The target was a DUF86 domain-containing protein. Its binding site lay on helices, with Q17, Q18, L20, A21, D22, A24, S27 and H28 along one stretch and E119, I122, D123, G126, A129 and K130 along another.

Target sequence: MSPDHREVLERKLGMLQQFLADLAHYSHLDTPTRRREHYAIERLLQLLCESAADIGLQLLRADGYKLASSYREVFQVMRDRLGLPDDLADSLMDACAMRNVLTHLYDVIDLDRVVAAVEPAIDVYGRYAKWAQWKTDP

The binder was a nanobody, whose three variable loops, CDR1 to CDR3, sit on a conserved framework. Its residues are numbered sequentially along the chain.

Starting nanobody: QVQLVESGGGLVQPGGRLRLSCAASGFTDDISLMQWYRQSPGTERELVAAIITTTDFTDYGDSVKGRFTISRDNAKTTVYLEMNSLKPEDTATYYCSAVSSGKGYWGRGTQVTVSS

The two are predicted to dock like this:
Amino acid sequence: MSPDHREVLERKLGMLQQFLADLAHYSHLDTPTRRREHYAIERLLQLLCESAADIGLQLLRADGYKLASSYREVFQVMRDRLGLPDDLADSLMDACAMRNVLTHLYDVIDLDRVVAAVEPAIDVYGRYAKWAQWKTDP
Amino acid sequence: QVQLVESGGGLVQPGGRLRLSCAASGFTDDISLMQWYRQSPGTERELVAAIITTTDFTDYGDSVKGRFTISRDNAKTTVYLEMNSLKPEDTATYYCSAVSSGKGYWGRGTQVTVSS
């Protein structure tokens, strides 16, 4: 991996970690407060998914793979080509699929799912951040 | 079972320093995040500092940036908060928290009082 490509990935990884730290702000808030702040939580979940997929696509491009039509495909190919652990890939695909349901496939928002997603998302994207950090600086 | 135990609180004069510790025990899965919160009587809890324990990325509340430092030991079971240049407005109960296995946990807190 070239030094310039590594620098781009390190900046993107920094952004992912900042979004994760921002989401962590909501982990100490009670359910009524999380319900009131649901737009911010939804936005952070969306940003985490998009950031994780963007990092994944950059890693795949560094490996010579240039085509991905969805973040599900990105994580599937990362599993197959880059050794992303199966359980982590599945969790990322599930987290991104839930983001679509929460944010823009329907006008109905399931606030119970939004408020419950904070801690699971911290776990999934925290594990991903560690793996991606290792891939950029072995 | 799962425990988070804070220590190191006390009474200190303005401009002083303290080091808080949070010992984590009983966790069967990796901890993804550890944080320090604080609360003064009549106020809401305020995020002080966070560490993403998988990568050691740190973040701080605006009111403490440059004065407080979050860190953890080599065994990764204890998280610290180094507090420098303490002010009366830092007086609060300080709580440690953790996220593991999709669940949040927090301790009972330790009191920090900054007064002359």

Nothing here was measured: the structures were computed, and each outcome was inferred from how a predictive model rated the interface. Every round altered the best design so far, called the parent, and was compared with it. Changes were always in the nanobody, and the contact partners named belong to the target.

Round 1 changed T to P at position 55 in CDR2 and G to Y at position 104 in CDR3. T55 had hydrogen-bonded to target Q17 and rested against A129, K130 and Q133, while G104 had only grazed E119. The pair was predicted to weaken binding greatly and was dropped. No reliable placement on the target emerged. Proline lacks threonine's hydroxyl and tyrosine needs far more room than glycine, so either could have been responsible.

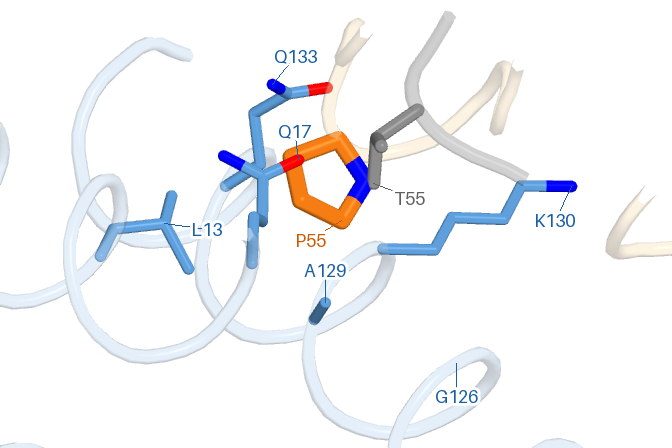
T to P at position 55, overlaid on the parent's pose near target Q17, A129 and K130, with the old side chain gray, the new one orange and target residues blue. Dashes in these pictures mark polar contacts in a single prediction; the text follows the consensus of the predictions, so the two can differ.

Round 2 changed I to F at position 52 in CDR2, where isoleucine had packed against target Q17 and L20. Predicted affinity fell sharply, and the parent stayed. The model could not settle on a complex. Both residues are hydrophobic, which suggested a problem of shape: a broad, rigid ring may not fit where a branched chain did.

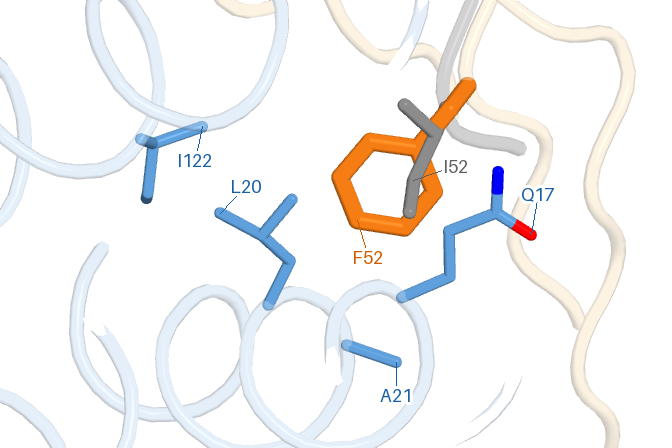
I to F at position 52, with target Q17, L20, A21 and I122.

In round 3, S became Y at position 101 in CDR3. The serine's backbone had hydrogen-bonded to target D123. By the model, this variant was much less likely to bind, and it was set aside. Its pose was uncertain. Tyrosine has the same backbone groups, so its bulk may have disturbed the loop that presented them.

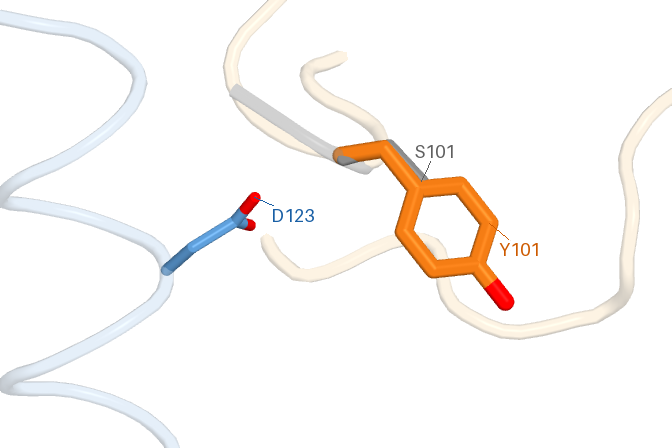
S to Y at position 101, beside target D123.

Round 4 made two CDR2 changes, T to K at position 55 and F to Q at position 57. T55 had bridged target Q17 and the region around K130, and F57 had lain against Q17 and Q18. Together they were predicted to destabilize the complex severely, so neither was kept. No dependable pose was found. Lysine might have been repelled by target K130, and glutamine gave up the ring's flat packing surface.

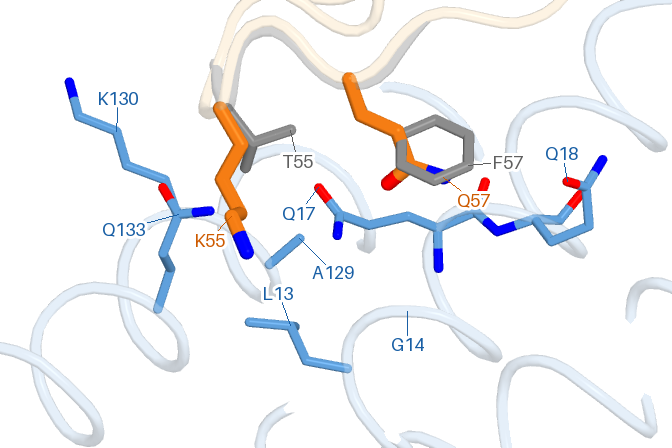
T to K at position 55 and F to Q at position 57, overlaid on the parent's pose near target Q17, Q18 and K130.

Round 5 combined L to Y at position 33 in CDR1 with V to H at position 99 and G to Y at position 102, both in CDR3. L33 had packed against target A24 and I122, V99 against E119 and I122, and G102 had brushed E119, P120 and D123. The model predicted greatly diminished binding, and the parent stood. The variant could not be placed with confidence. Three added rings may have crowded the area around I122, though none could be blamed individually.

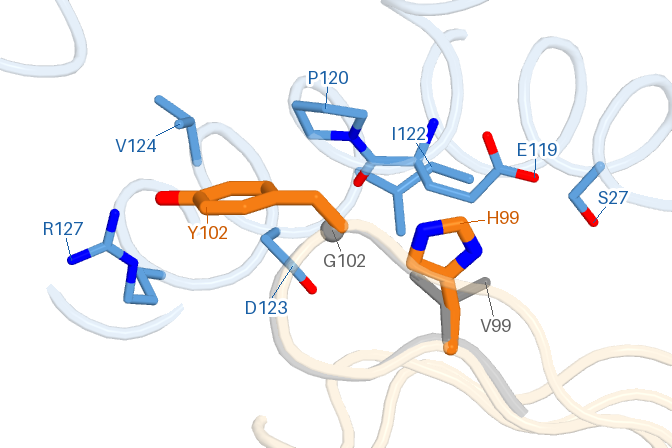
G to Y at position 102 and V to H at position 99, overlaid on the parent's pose near target E119, I122 and D123.

Round 6 changed D to T at position 59 in CDR2. The aspartate had hydrogen-bonded to target Q18, packed against A21 and sat close to D22. Predicted affinity increased, and this variant became the parent. T59 still touched A21 but made no bond to Q18 in this structure. Removing a negative charge beside the equally negative D22 probably outweighed that loss.

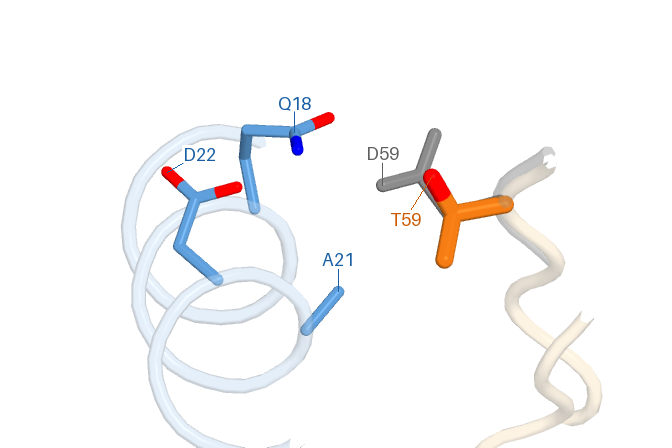
D to T at position 59, with target Q18, A21 and D22.

Round 7 changed I to G at position 52, whose side chain had met target Q17 and L20. This was predicted to weaken binding substantially, and isoleucine was retained. No convincing pose appeared. Glycine presumably left a gap and loosened the loop. Taken with round 2, this suggested that the position needed a hydrophobic side chain of moderate size.

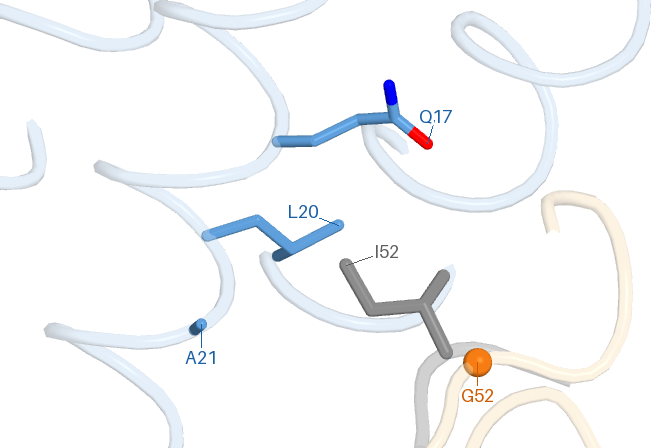
I to G at position 52, overlaid on the parent's pose near target Q17, L20 and A21.

In round 8, L became F at position 33, which had rested on target A24 and I122. The complex was predicted to be far less stable, and the change was discarded. F33 kept those partners and reached L20 and A21, and new contacts formed elsewhere, including a hydrogen bond from binder Y37 to target H25. However, binder S32, Q35 and Y37 lost their hydrogen bonds to target D123, S27 and the A24 backbone, respectively. The ring seemed to have gained packing by shifting its neighbors out of place.

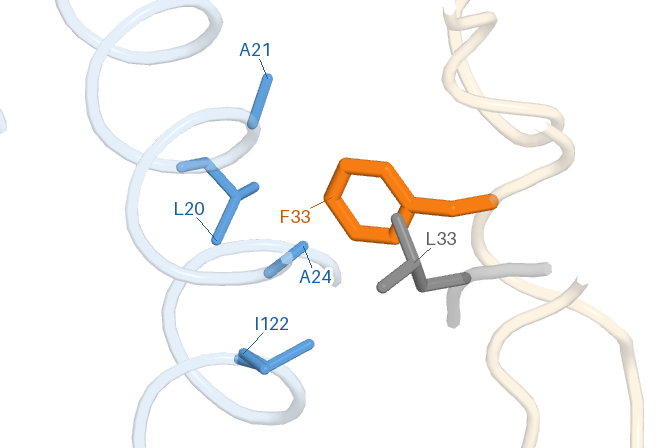
L to F at position 33, with target L20, A21, A24 and I122.

Round 9 changed F to T at position 57, where the ring had covered target Q17 and Q18. Predicted affinity dropped steeply, leaving the parent in place. T57 hardly reached Q17. Binder I52 exchanged its contact with Q17 for one with A21, and binder T55 lost both its bond to Q17 and its contact with Q133. The ring had apparently helped hold CDR2 around Q17.

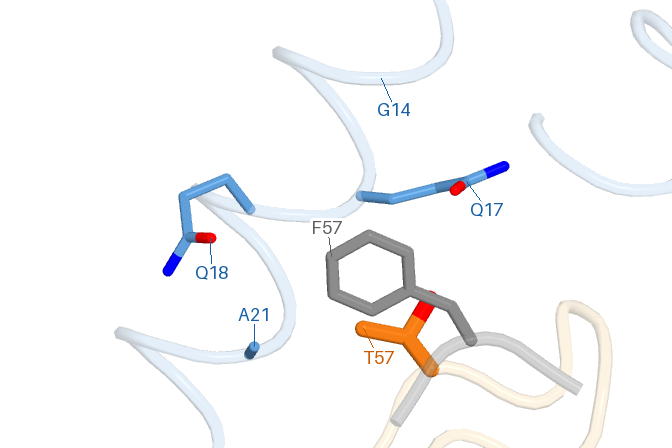
F to T at position 57, with target Q17, Q18 and A21.

Round 10 changed T to L at position 55 and G to K at position 102. T55 had bonded to target Q17 and touched A129, K130 and Q133, and in this parent the G102 backbone had bonded to D123. The model judged binding much less likely, and both changes were dropped. It offered no trustworthy pose. Leucine could not supply the hydroxyl's bond, and lysine may have disturbed CDR3 despite the acidic residues nearby.

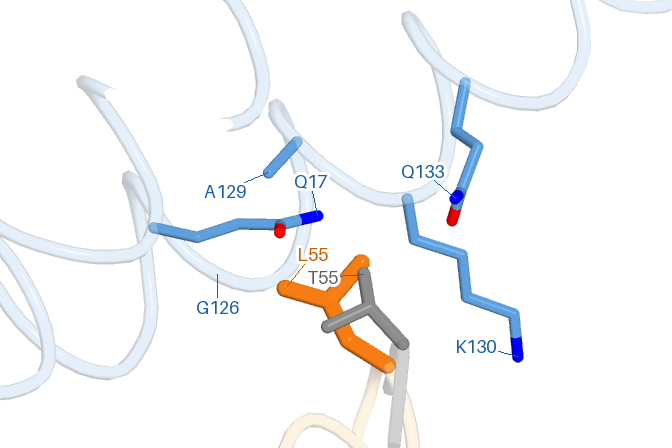
T to L at position 55, with target Q17, A129, K130 and Q133.

Round 11 paired F to T at position 57 with S to N at position 100 in CDR3. F57 had packed against target Q17 and Q18, while S100 had just skimmed D123. A large decrease in affinity was predicted, and the parent was kept. T57 again scarcely met Q17, N100 found no consistent partner, and binder T55 lost contact with A129. Given round 9, losing the ring was probably explanation enough.

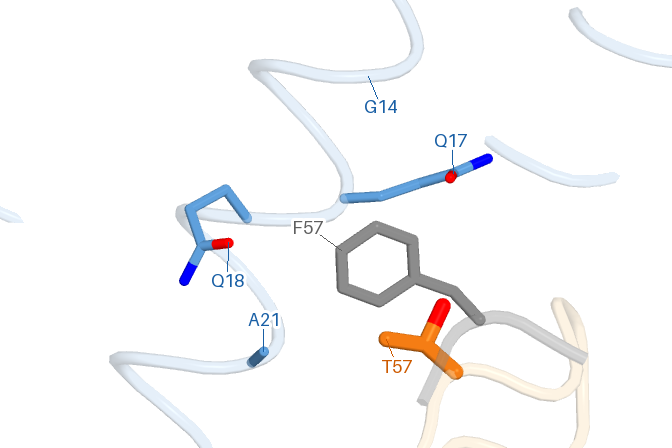
F to T at position 57, with target G14, Q17, Q18 and A21.

Round 12 changed S to T at position 32 in CDR1 and T to I at position 54 in CDR2. S32 had touched and hydrogen-bonded to target D123, while T54 had bonded to the G126 backbone and packed against G126 and K130. The pair was predicted to boost binding and was carried forward. T32 kept the D123 bond and added packing against I122. I54 still lay on G126 and K130, without the bond, and binder T55 packed less against Q17 and Q133. Extra nonpolar surface plausibly suited this helix, where glycine leaves the backbone exposed, but neither change was tested alone.

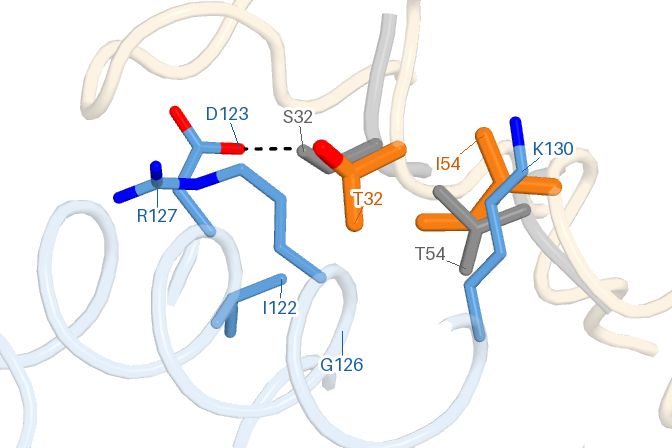
S to T at position 32 and T to I at position 54, with target I122, D123, G126 and K130.

In round 13, F became N at position 57 and V became R at position 99. F57 had lain on target Q17 and Q18, and V99 on E119 and I122. These changes were predicted to destabilize the complex markedly and were not kept. The pose was unresolved. Arginine might have paired with E119, but both changes replaced hydrophobic packing with polar groups, a likely cost.

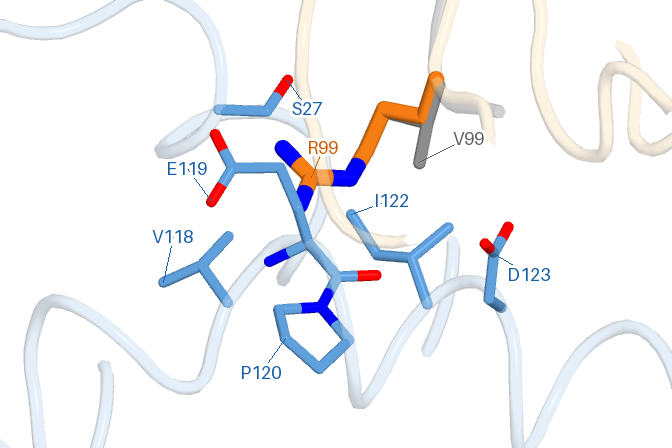
V to R at position 99, overlaid on the parent's pose near target E119, I122 and D123.

Round 14 changed T to R at position 32, where threonine had bonded to target D123 and packed against it and I122. Predicted binding was much weaker, so T32 stayed. The model found no firm placement. Although arginine complements aspartate in charge, it was probably too long for a spot that serine and threonine had suited, and target R127 may have repelled it.

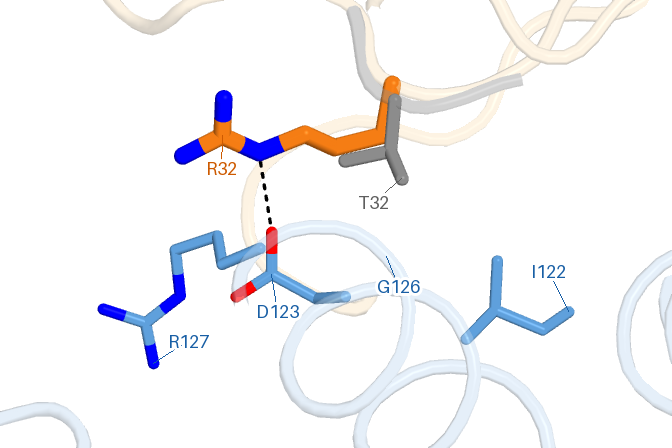
T to R at position 32, with target I122, D123 and R127.

Round 15 changed T to S at position 55, V to A at position 99 and K to R at position 103 in CDR3. T55 had bonded to target Q17 and touched A129 and K130, V99 had packed against E119 and I122, and K103 had grazed E119. The variant was far less likely to bind, by the model, and was dropped. No credible pose resulted. Each change looked conservative, yet trimming two packing side chains at once may have removed too much contact.

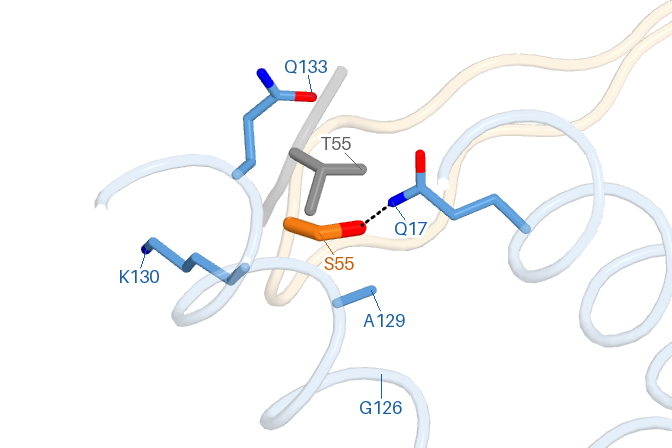
T to S at position 55, with target Q17, A129 and K130.

Round 16 changed T to I at position 53 in CDR2, T to N at position 59, and S to G at position 97 in CDR3. T53 and S97 had no consistent target partners, while T59 in this parent had bonded to Q18 and touched A21. The combination was predicted to strengthen binding and became the parent. N59 kept the same contacts and remained uncharged, and I53 and G97 stayed off the target. Binder I54 gained packing against R127, while binder Q35 lost it against A24. These small shifts did not clearly explain the gain or identify its source.

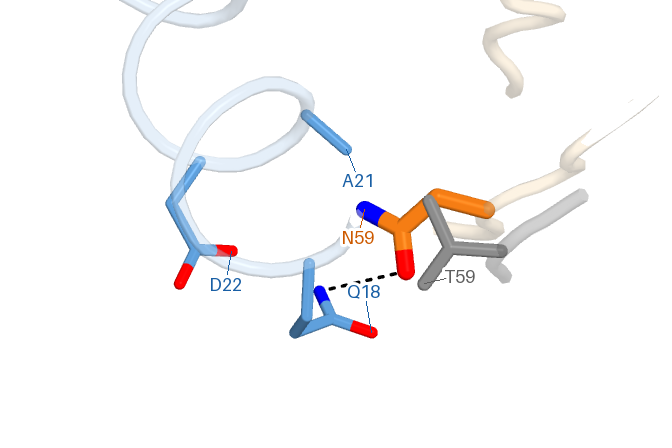
T to N at position 59, with target Q18, A21 and D22.

Round 17 changed I to F at position 52, V to L at position 99 and G to N at position 104. I52 had packed against target Q17 and L20, V99 against E119 and I122, and G104 had lightly touched E119. Predicted affinity decreased greatly, and the parent stood. F52 traded Q17 for A21, L99 additionally reached D123, and N104 touched E119 and bonded to the S27 backbone. Meanwhile, binder L33 lost A24 and I122, and binder T32 lost its packing against D123. The larger residues may have displaced CDR1, and F52 had already been unfavorable alone in round 2.

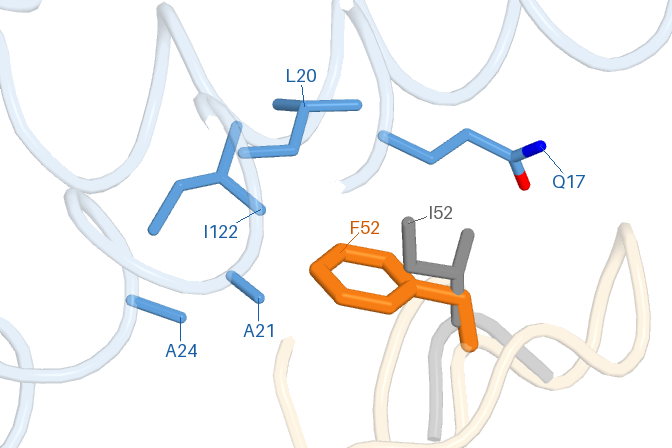
I to F at position 52, with target Q17, L20, A21 and A24.

The best design overall came from round 16. It carried T32, I53, I54, N59 and G97, had a confidently modelled interface, and was predicted to bind far more strongly than the starting nanobody.

Final nanobody: QVQLVESGGGLVQPGGRLRLSCAASGFTDDITLMQWYRQSPGTERELVAAIIIITDFTNYGDSVKGRFTISRDNAKTTVYLEMNSLKPEDTATYYCGAVSSGKGYWGRGTQVTVSS

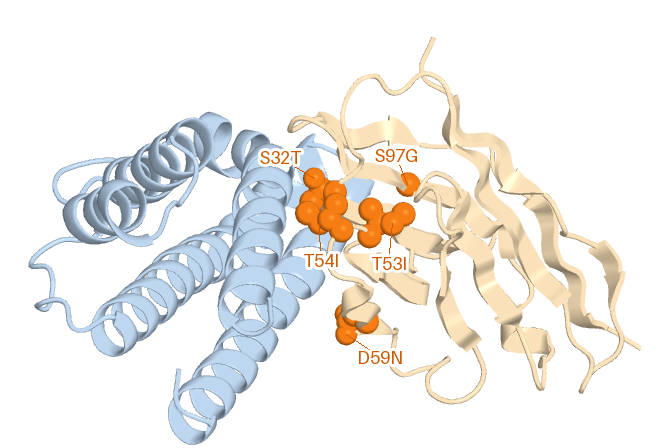
The whole final complex, with the target pale blue, the nanobody pale orange and side chains that differ from the start as orange spheres.

For this target, the predictions favored moderately sized aliphatic side chains over the nonpolar patch: binder L33 on A24 and I122, I52 on L20 and Q17, and V99 on I122 and E119. They favored an aromatic ring at position 57 across target Q17 and Q18, and a small hydroxyl-bearing residue at position 32 to bond with D123. Isoleucine at position 54 suited G126, R127 and K130, and position 59 did best with a neutral polar residue near Q18 and D22. Binder T55, bonded to Q17, is worth keeping, although it and V99 were only ever replaced alongside other changes. Binder Q35, Y37 and R45 held target S27 and H28 but went untested.

The predictions argued against rings at positions 33, 52 and 101, glycine at 52, small polar residues at 57, arginine at 32 and a negative charge at 59. Added contacts did not help when established ones around target Q17, I122 or D123 were lost in exchange.